# A nanobody against a clostridial DUF2922 protein

The target is a DUF2922 domain-containing protein from Clostridia, and the sequence used here may be just one domain of it. The binding site lies mostly on strands: one stretch runs from Glu6 to Arg20, turning at Thr12 and Ala13, and another runs from Val54 to Arg60.

Target sequence: MSKTLELIFVNTAGSKVTLRVAEPRDNLLESEVRAVMEQIVAKDIFTSPGGSLVGVAGARLVSRDVTEMDIV

Starting nanobody: QVQLQESGGGLVQAGGSLRLSCAASGQIDSSYIVGWFRQAPGKEREFVALILWSDGRTYYADSVQGRFTISRDNAETTVYLQMNSLKPEDTAVYYCAAQDLYSDTPAGGYDYWGQGTQVTVSS

All structures and binding effects here are model predictions, not experimental findings. Numbering is sequential along each chain and follows no antibody scheme.

The nanobody's CDR2 loop lies against target Val10, Gly14 and Val54 to Ala57. Its CDR3 forms backbone hydrogen bonds with target Lys16 and reaches Ile8, Ala59 and Arg60. Every mutation is in the nanobody, and each mutant is compared with the parent sequence, meaning the best design so far.

## The CDR2 face and the CDR3 strand contacts

Leu52Pro is predicted to bind more weakly. Leucine rests on target Ala57, whereas proline finds no lasting contact. Nanobody Arg57 also trades its hydrogen bond to the target Val56 backbone for a salt bridge with target Glu38. Proline's rigid ring may both remove packing and reshape the loop.

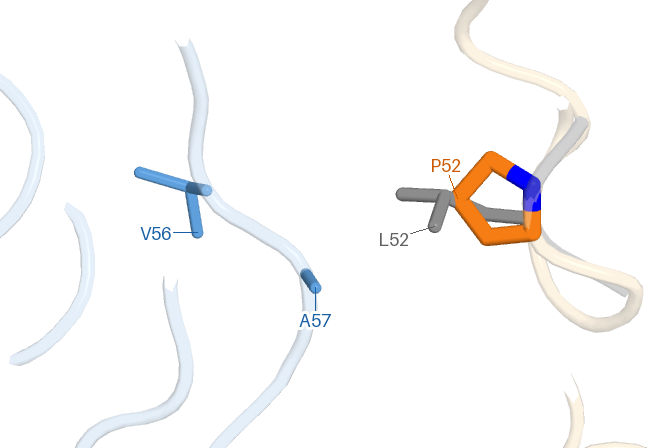
Leu52Pro near target Val56 and Ala57, with the old side chain gray, the new one orange and target residues blue. The close-ups each come from a single predicted structure, whose polar contacts are dashed; some don't hold up in repeat predictions, and the text doesn't count them.

Ser103Asp leaves predicted binding about the same. Serine makes a backbone hydrogen bond to target Lys16, which aspartate only grazes. Opposite charges can attract, but no salt bridge appears.

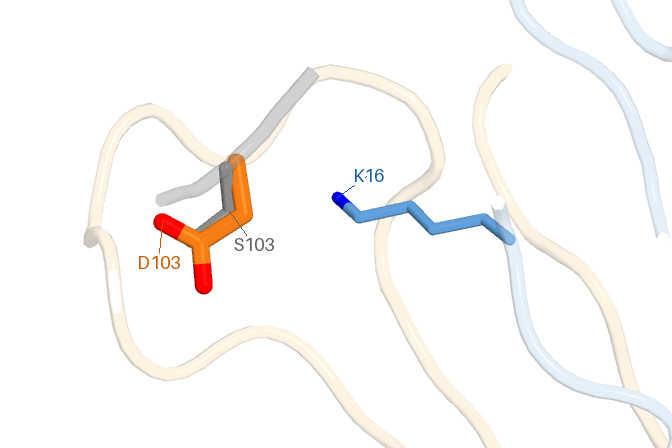
Ser103Asp beside target Lys16.

Leu50Tyr/Ser103Asp/Gly108Ser is expected to hurt. Tyr50 keeps leucine's contact with target Val10 but loses Gly14, Asp103 holds the backbone bond to Lys16, and Ser108 has no steady partner. Nanobody Arg57 and Tyr59 lose contact with target Val56 and Val10, respectively. Since Ser103Asp alone is neutral, suspicion falls on the other two mutations, perhaps through crowding by the tyrosine.

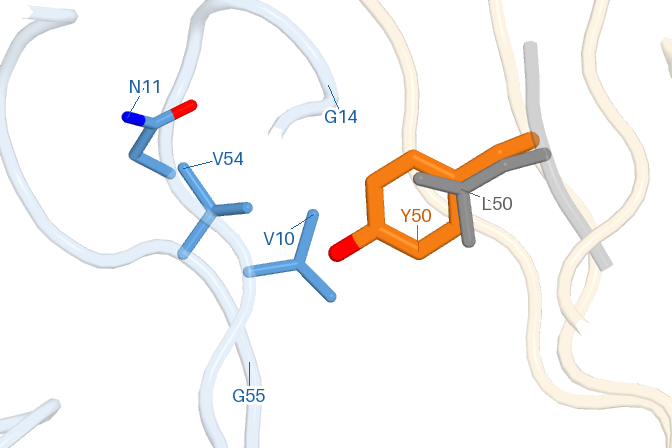
Leu50Tyr among target Val10, Asn11, Gly14, Val54 and Gly55.

Ile33Phe/Ser54Val/Arg57Leu is far less likely to bind, by the model. In CDR1, Phe33 leans on target Lys16, where isoleucine had brushed Val10. Position 54 remains out of contact, and Leu57 lacks arginine's hydrogen bond to the target Val56 backbone. These modest shifts do not explain so large a drop.

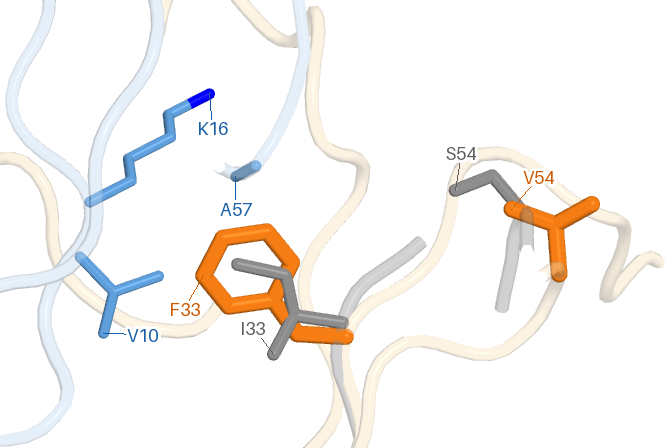
Ile33Phe and Ser54Val with target Val10, Lys16 and Ala57.

For Arg57Ser/Gln99Ile/Tyr102Phe, the prediction hardly moves. Ser57 gives up the bond to target Val56, but also removes a positive charge near target Arg34. Ile99 lies against Lys16 as glutamine did. Phe102 still covers target Ile8, Ala59 and Arg60 without tyrosine's hydrogen bonds, suggesting that the ring matters more than the hydroxyl.

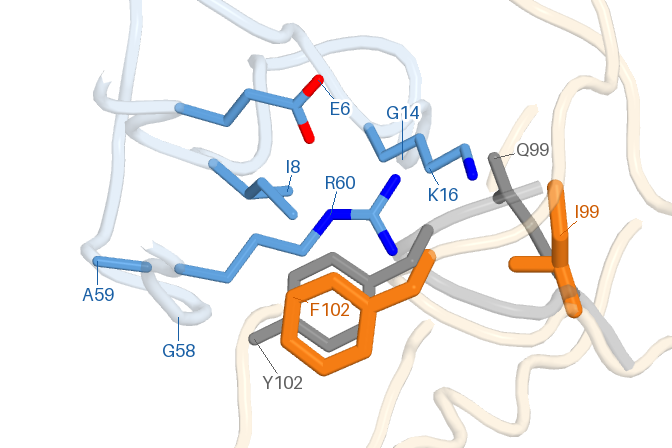
Tyr102Phe and Gln99Ile with target Ile8, Lys16, Ala59 and Arg60.

Leu52Met is expected to make little difference. The flexible methionine extends leucine's contact with target Ala57 to Val10 and Val56, so touching more residues need not improve a design.

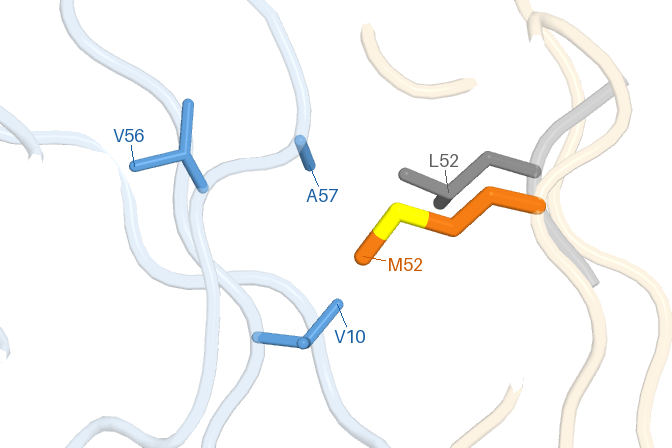
Leu52Met near target Val10, Val56 and Ala57.

Arg57Gly/Leu101Val/Tyr102Phe is predicted to bind much like the parent sequence. Gly57 makes no steady contact. Val101 retains both the packing on target Ala57 and the backbone bond to Lys16, and adds Ile8. Phe102 keeps the ring contacts and reaches Gly58, while losing the bond to Ala59. Again, arginine and the tyrosine hydroxyl appear dispensable.

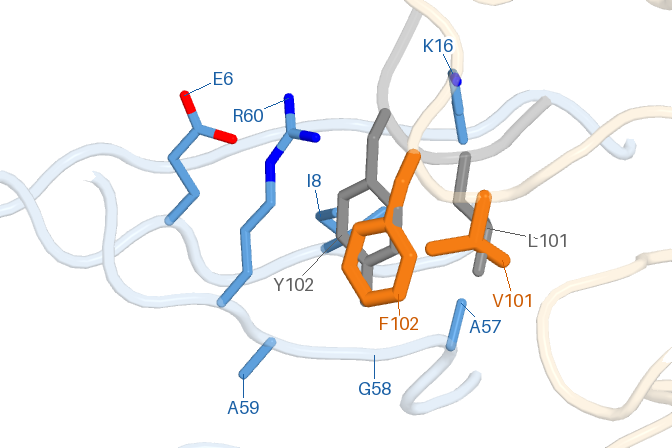
Tyr102Phe and Leu101Val with target Ile8, Lys16 and Ala57 to Arg60.

## The rim and the approach to target Lys16

Gly108Ala has no clear predicted effect. Glycine only skims target Ser15 and Lys16, and the added methyl group finds nothing to rest on.

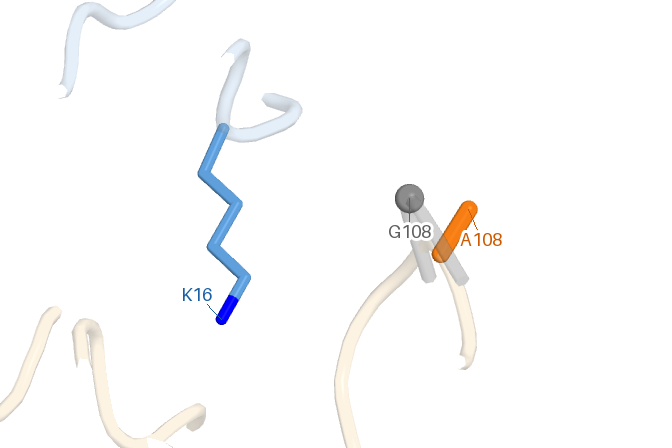
Gly108Ala near target Lys16.

The model rates Ile33Phe/Leu52Ile/Tyr59Phe as less likely to bind. Ile52 still meets target Ala57, Phe59 still covers Val10, Val54 and Gly55, and Phe33 again turns toward Lys16. Both mutants carrying Phe33 fare worse, which hints that its bulk is unwelcome, though neither isolates it.

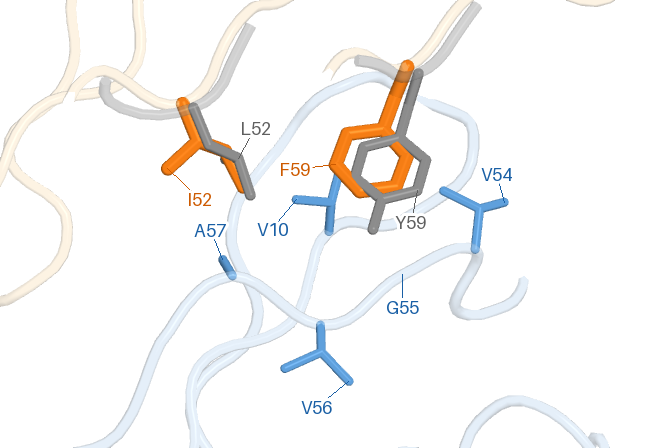
Tyr59Phe and Leu52Ile against target Val10 and Val54 to Ala57.

With Ile33Thr, expected binding is essentially unchanged. The faint contact with target Val10 disappears, and nanobody Tyr102 picks up target Gly58. The isoleucine probably contributes little directly.

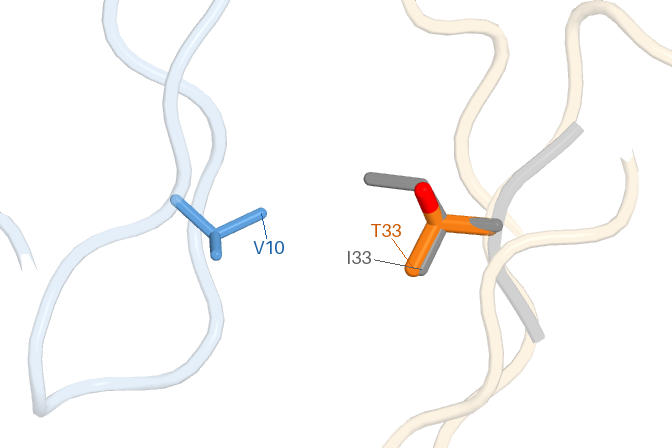
Ile33Thr near target Val10.

Gln99Tyr is expected to hurt. Tyrosine keeps the packing on target Lys16 and adds a hydrogen bond to its backbone, but neighboring nanobody Asp100 loses its own bond to that residue. The large ring may disturb how the loop sits, in a way the smaller isoleucine does not.

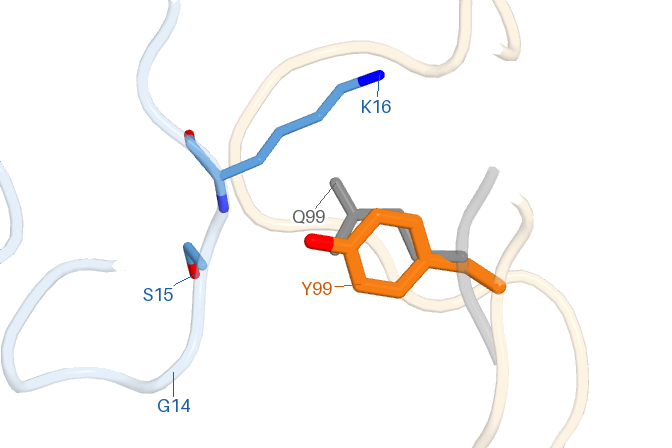
Gln99Tyr beside target Gly14, Ser15 and Lys16.

Ser103Met is predicted to neither help nor hurt. The backbone bond to target Lys16 survives. Serine, aspartate and methionine all perform similarly, so this side chain seems to matter little.

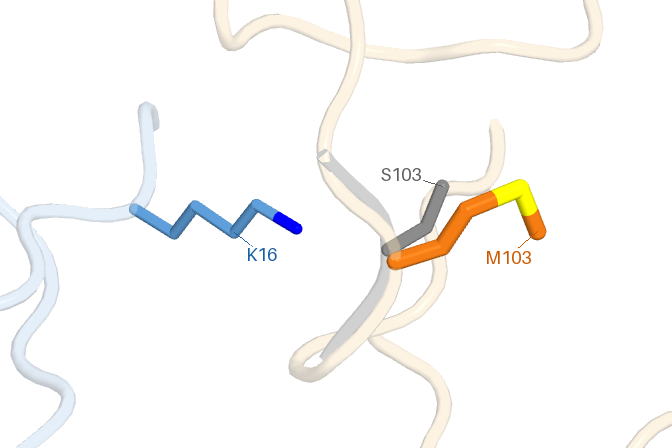
Ser103Met beside target Lys16.

Ser54Tyr/Asp100Ser/Tyr110Arg is predicted to bind far more weakly, and the model cannot place it reliably on the target. In the parent sequence, Ser54 is free, Asp100 makes a backbone bond to target Lys16, and Tyr110 both rests on target Gly14 and hydrogen-bonds to its backbone. Glycine leaves that backbone open to a flat ring, so losing Tyr110 is a plausible cause, but the mutations cannot be separated.

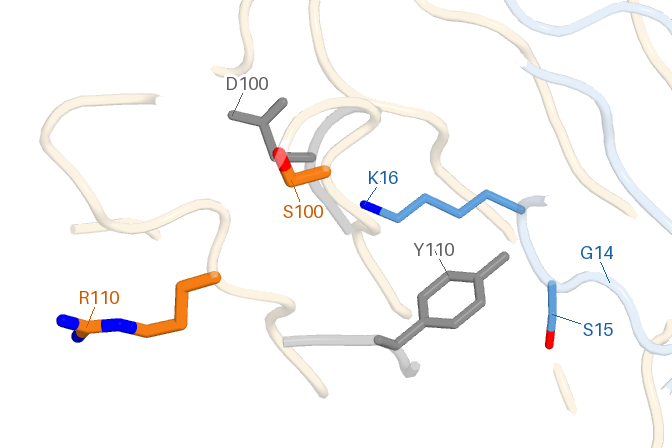
Asp100Ser and Tyr110Arg near target Gly14, Ser15 and Lys16.

## The surface around target Val10, Val54 and Ala57

Arg57Lys is about as likely to bind as the parent sequence, by the model. Lysine keeps the positive charge but loses the bond to the target Val56 backbone, further evidence that this bond is optional.

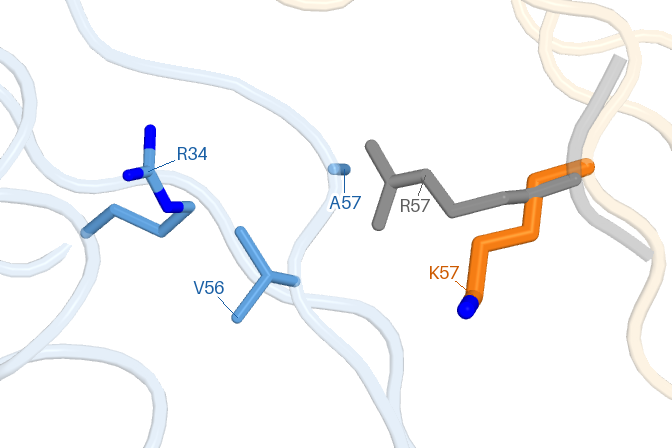
Arg57Lys with target Arg34, Val56 and Ala57.

Leu52Tyr/Ser54Lys/Asp100Trp is predicted to bind more tightly and becomes the parent sequence. Tyr52 spans target Val10 and Ala57, while Lys54 has no steady contact. Trp100 only brushes target Lys16, but nanobody Gln99 and Ser103 gain hydrogen bonds to it. Nanobody Leu50 and Tyr59 both leave Val10, and Tyr59 also leaves Gly55 and reaches Thr12.

A rigid ring may cover the Val10 and Ala57 surface well. However, methionine reached both without benefit, and none of these mutations is tested alone.

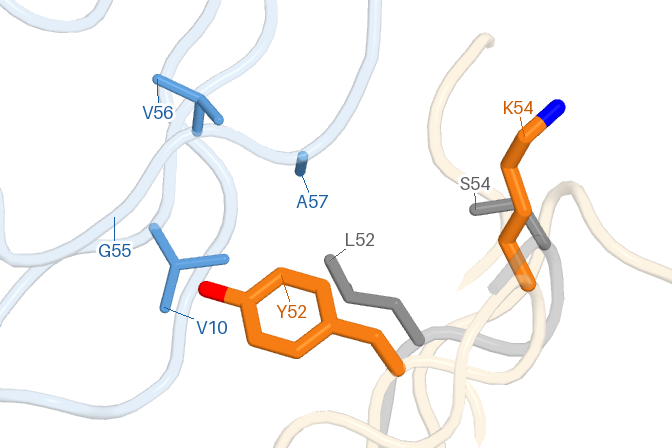
Leu52Tyr and Ser54Lys near target Val10 and Gly55 to Ala57.

Tyr59Lys is expected to hurt badly, and no dependable pose emerges. The tyrosine had lain across target Thr12 and Val54. A flexible, charged side chain is probably a poor substitute for a ring on this uncharged surface.

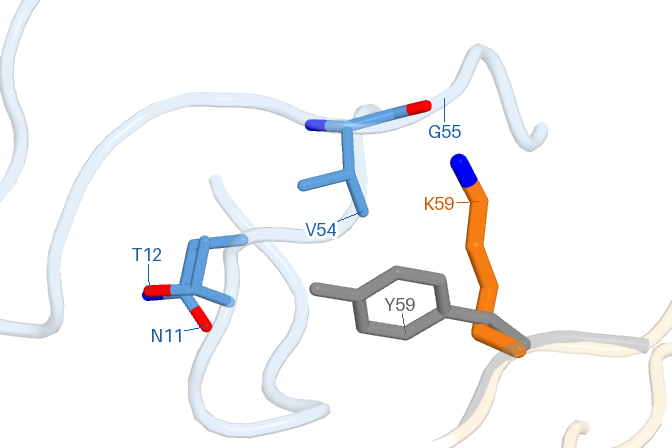
Tyr59Lys laid onto the parent sequence's pose, with target Asn11, Thr12, Val54 and Gly55.

Weaker binding is predicted for Tyr52Ile/Tyr59Val/Trp100Gln. Ile52 reaches target Ala57 but not Val10, and Val59 exchanges Thr12 and Val54 for Val10. Gln100 makes a backbone bond to target Lys16, yet nanobody Gln99, Tyr102 and Ser103 lose hydrogen bonds. Removing the aromatic side chains may loosen the fit, though their individual shares are unknown.

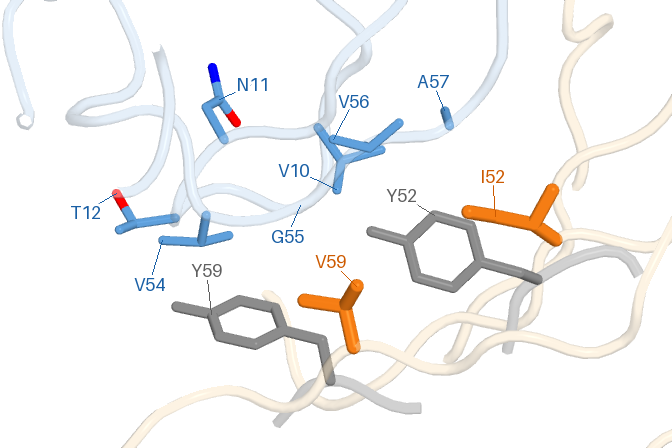
Tyr52Ile and Tyr59Val against target Val10 to Thr12 and Val54 to Ala57.

## CDR3 over target Ile8 and Ala57 to Arg60

Leu101Ile is expected to help, and it is carried into the parent sequence. Leucine touched target Ile8 and Ala57 and made a backbone bond to Lys16, whereas isoleucine keeps only Ala57. The contacts therefore do not explain the gain. Branching near the backbone can favor an extended chain, but the similarly branched valine brought no gain in its earlier combination.

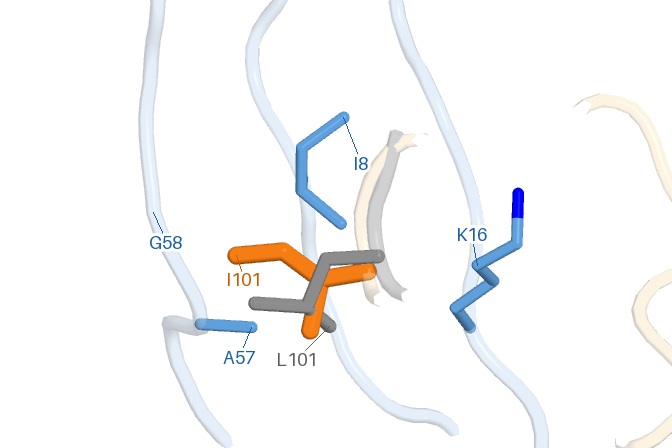
Leu101Ile among target Ile8, Lys16, Ala57 and Gly58.

Tyr102Asn makes binding much less likely, by the model. The packing on target Ile8, Ala59 and Arg60 vanishes, along with the hydrogen bond to Ala59. A backbone bond to Arg60 and a new salt bridge from nanobody Asp104 to that arginine do not compensate. Since phenylalanine was tolerated, the missing ring is the likely reason.

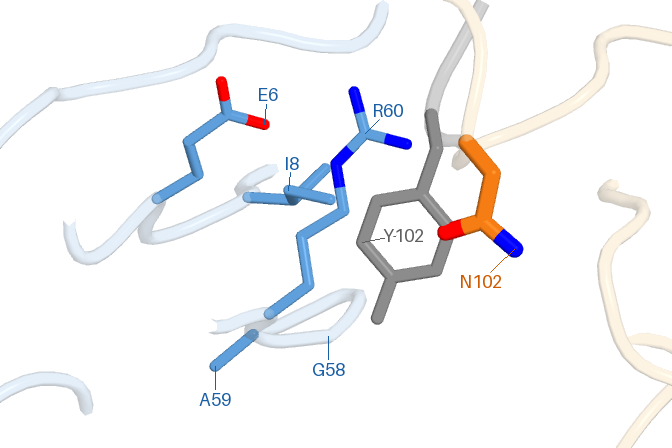
Tyr102Asn with target Glu6, Ile8 and Gly58 to Arg60.

## The interface as a whole

The best design carries Leu52Tyr/Ser54Lys/Asp100Trp/Leu101Ile. It is predicted to bind far more tightly than the starting nanobody, with moderate confidence in the modelled interface.

Final nanobody: QVQLQESGGGLVQAGGSLRLSCAASGQIDSSYIVGWFRQAPGKEREFVALIYWKDGRTYYADSVQGRFTISRDNAETTVYLQMNSLKPEDTAVYYCAAQWIYSDTPAGGYDYWGQGTQVTVSS

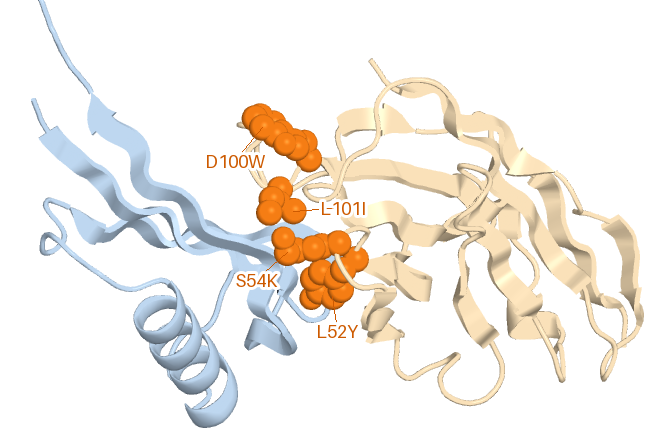
The final complex, with the target pale blue, the nanobody pale orange and side chains that differ from the start as orange spheres.

The predictions favor aromatic rings laid across this target's strands. The clearest cases are nanobody position 102, where tyrosine or phenylalanine covers target Ile8, Ala59 and Arg60, and Tyr59, which covers target Thr12 and Val54. Isoleucine is preferred to leucine at position 101, against target Ala57. Tyr52 is favored together with Lys54 and Trp100.

Nanobody Phe47, Leu50 and Tyr110 surround target Gly14 and seem worth keeping, although none is changed alone. The same caution applies to the CDR3 hydrogen bonds along target Ser15 and Lys16, which persist in the final design but shift between mutants. Nanobody positions 57 and 103 accept several side chains, and position 108 accepts alanine.

The predictions argue against proline at 52, lysine at 59, tyrosine at 99 and asparagine at 102. Phenylalanine at 33, tyrosine at 50 and arginine at 110 are also suspect, on the weaker evidence of combined mutations.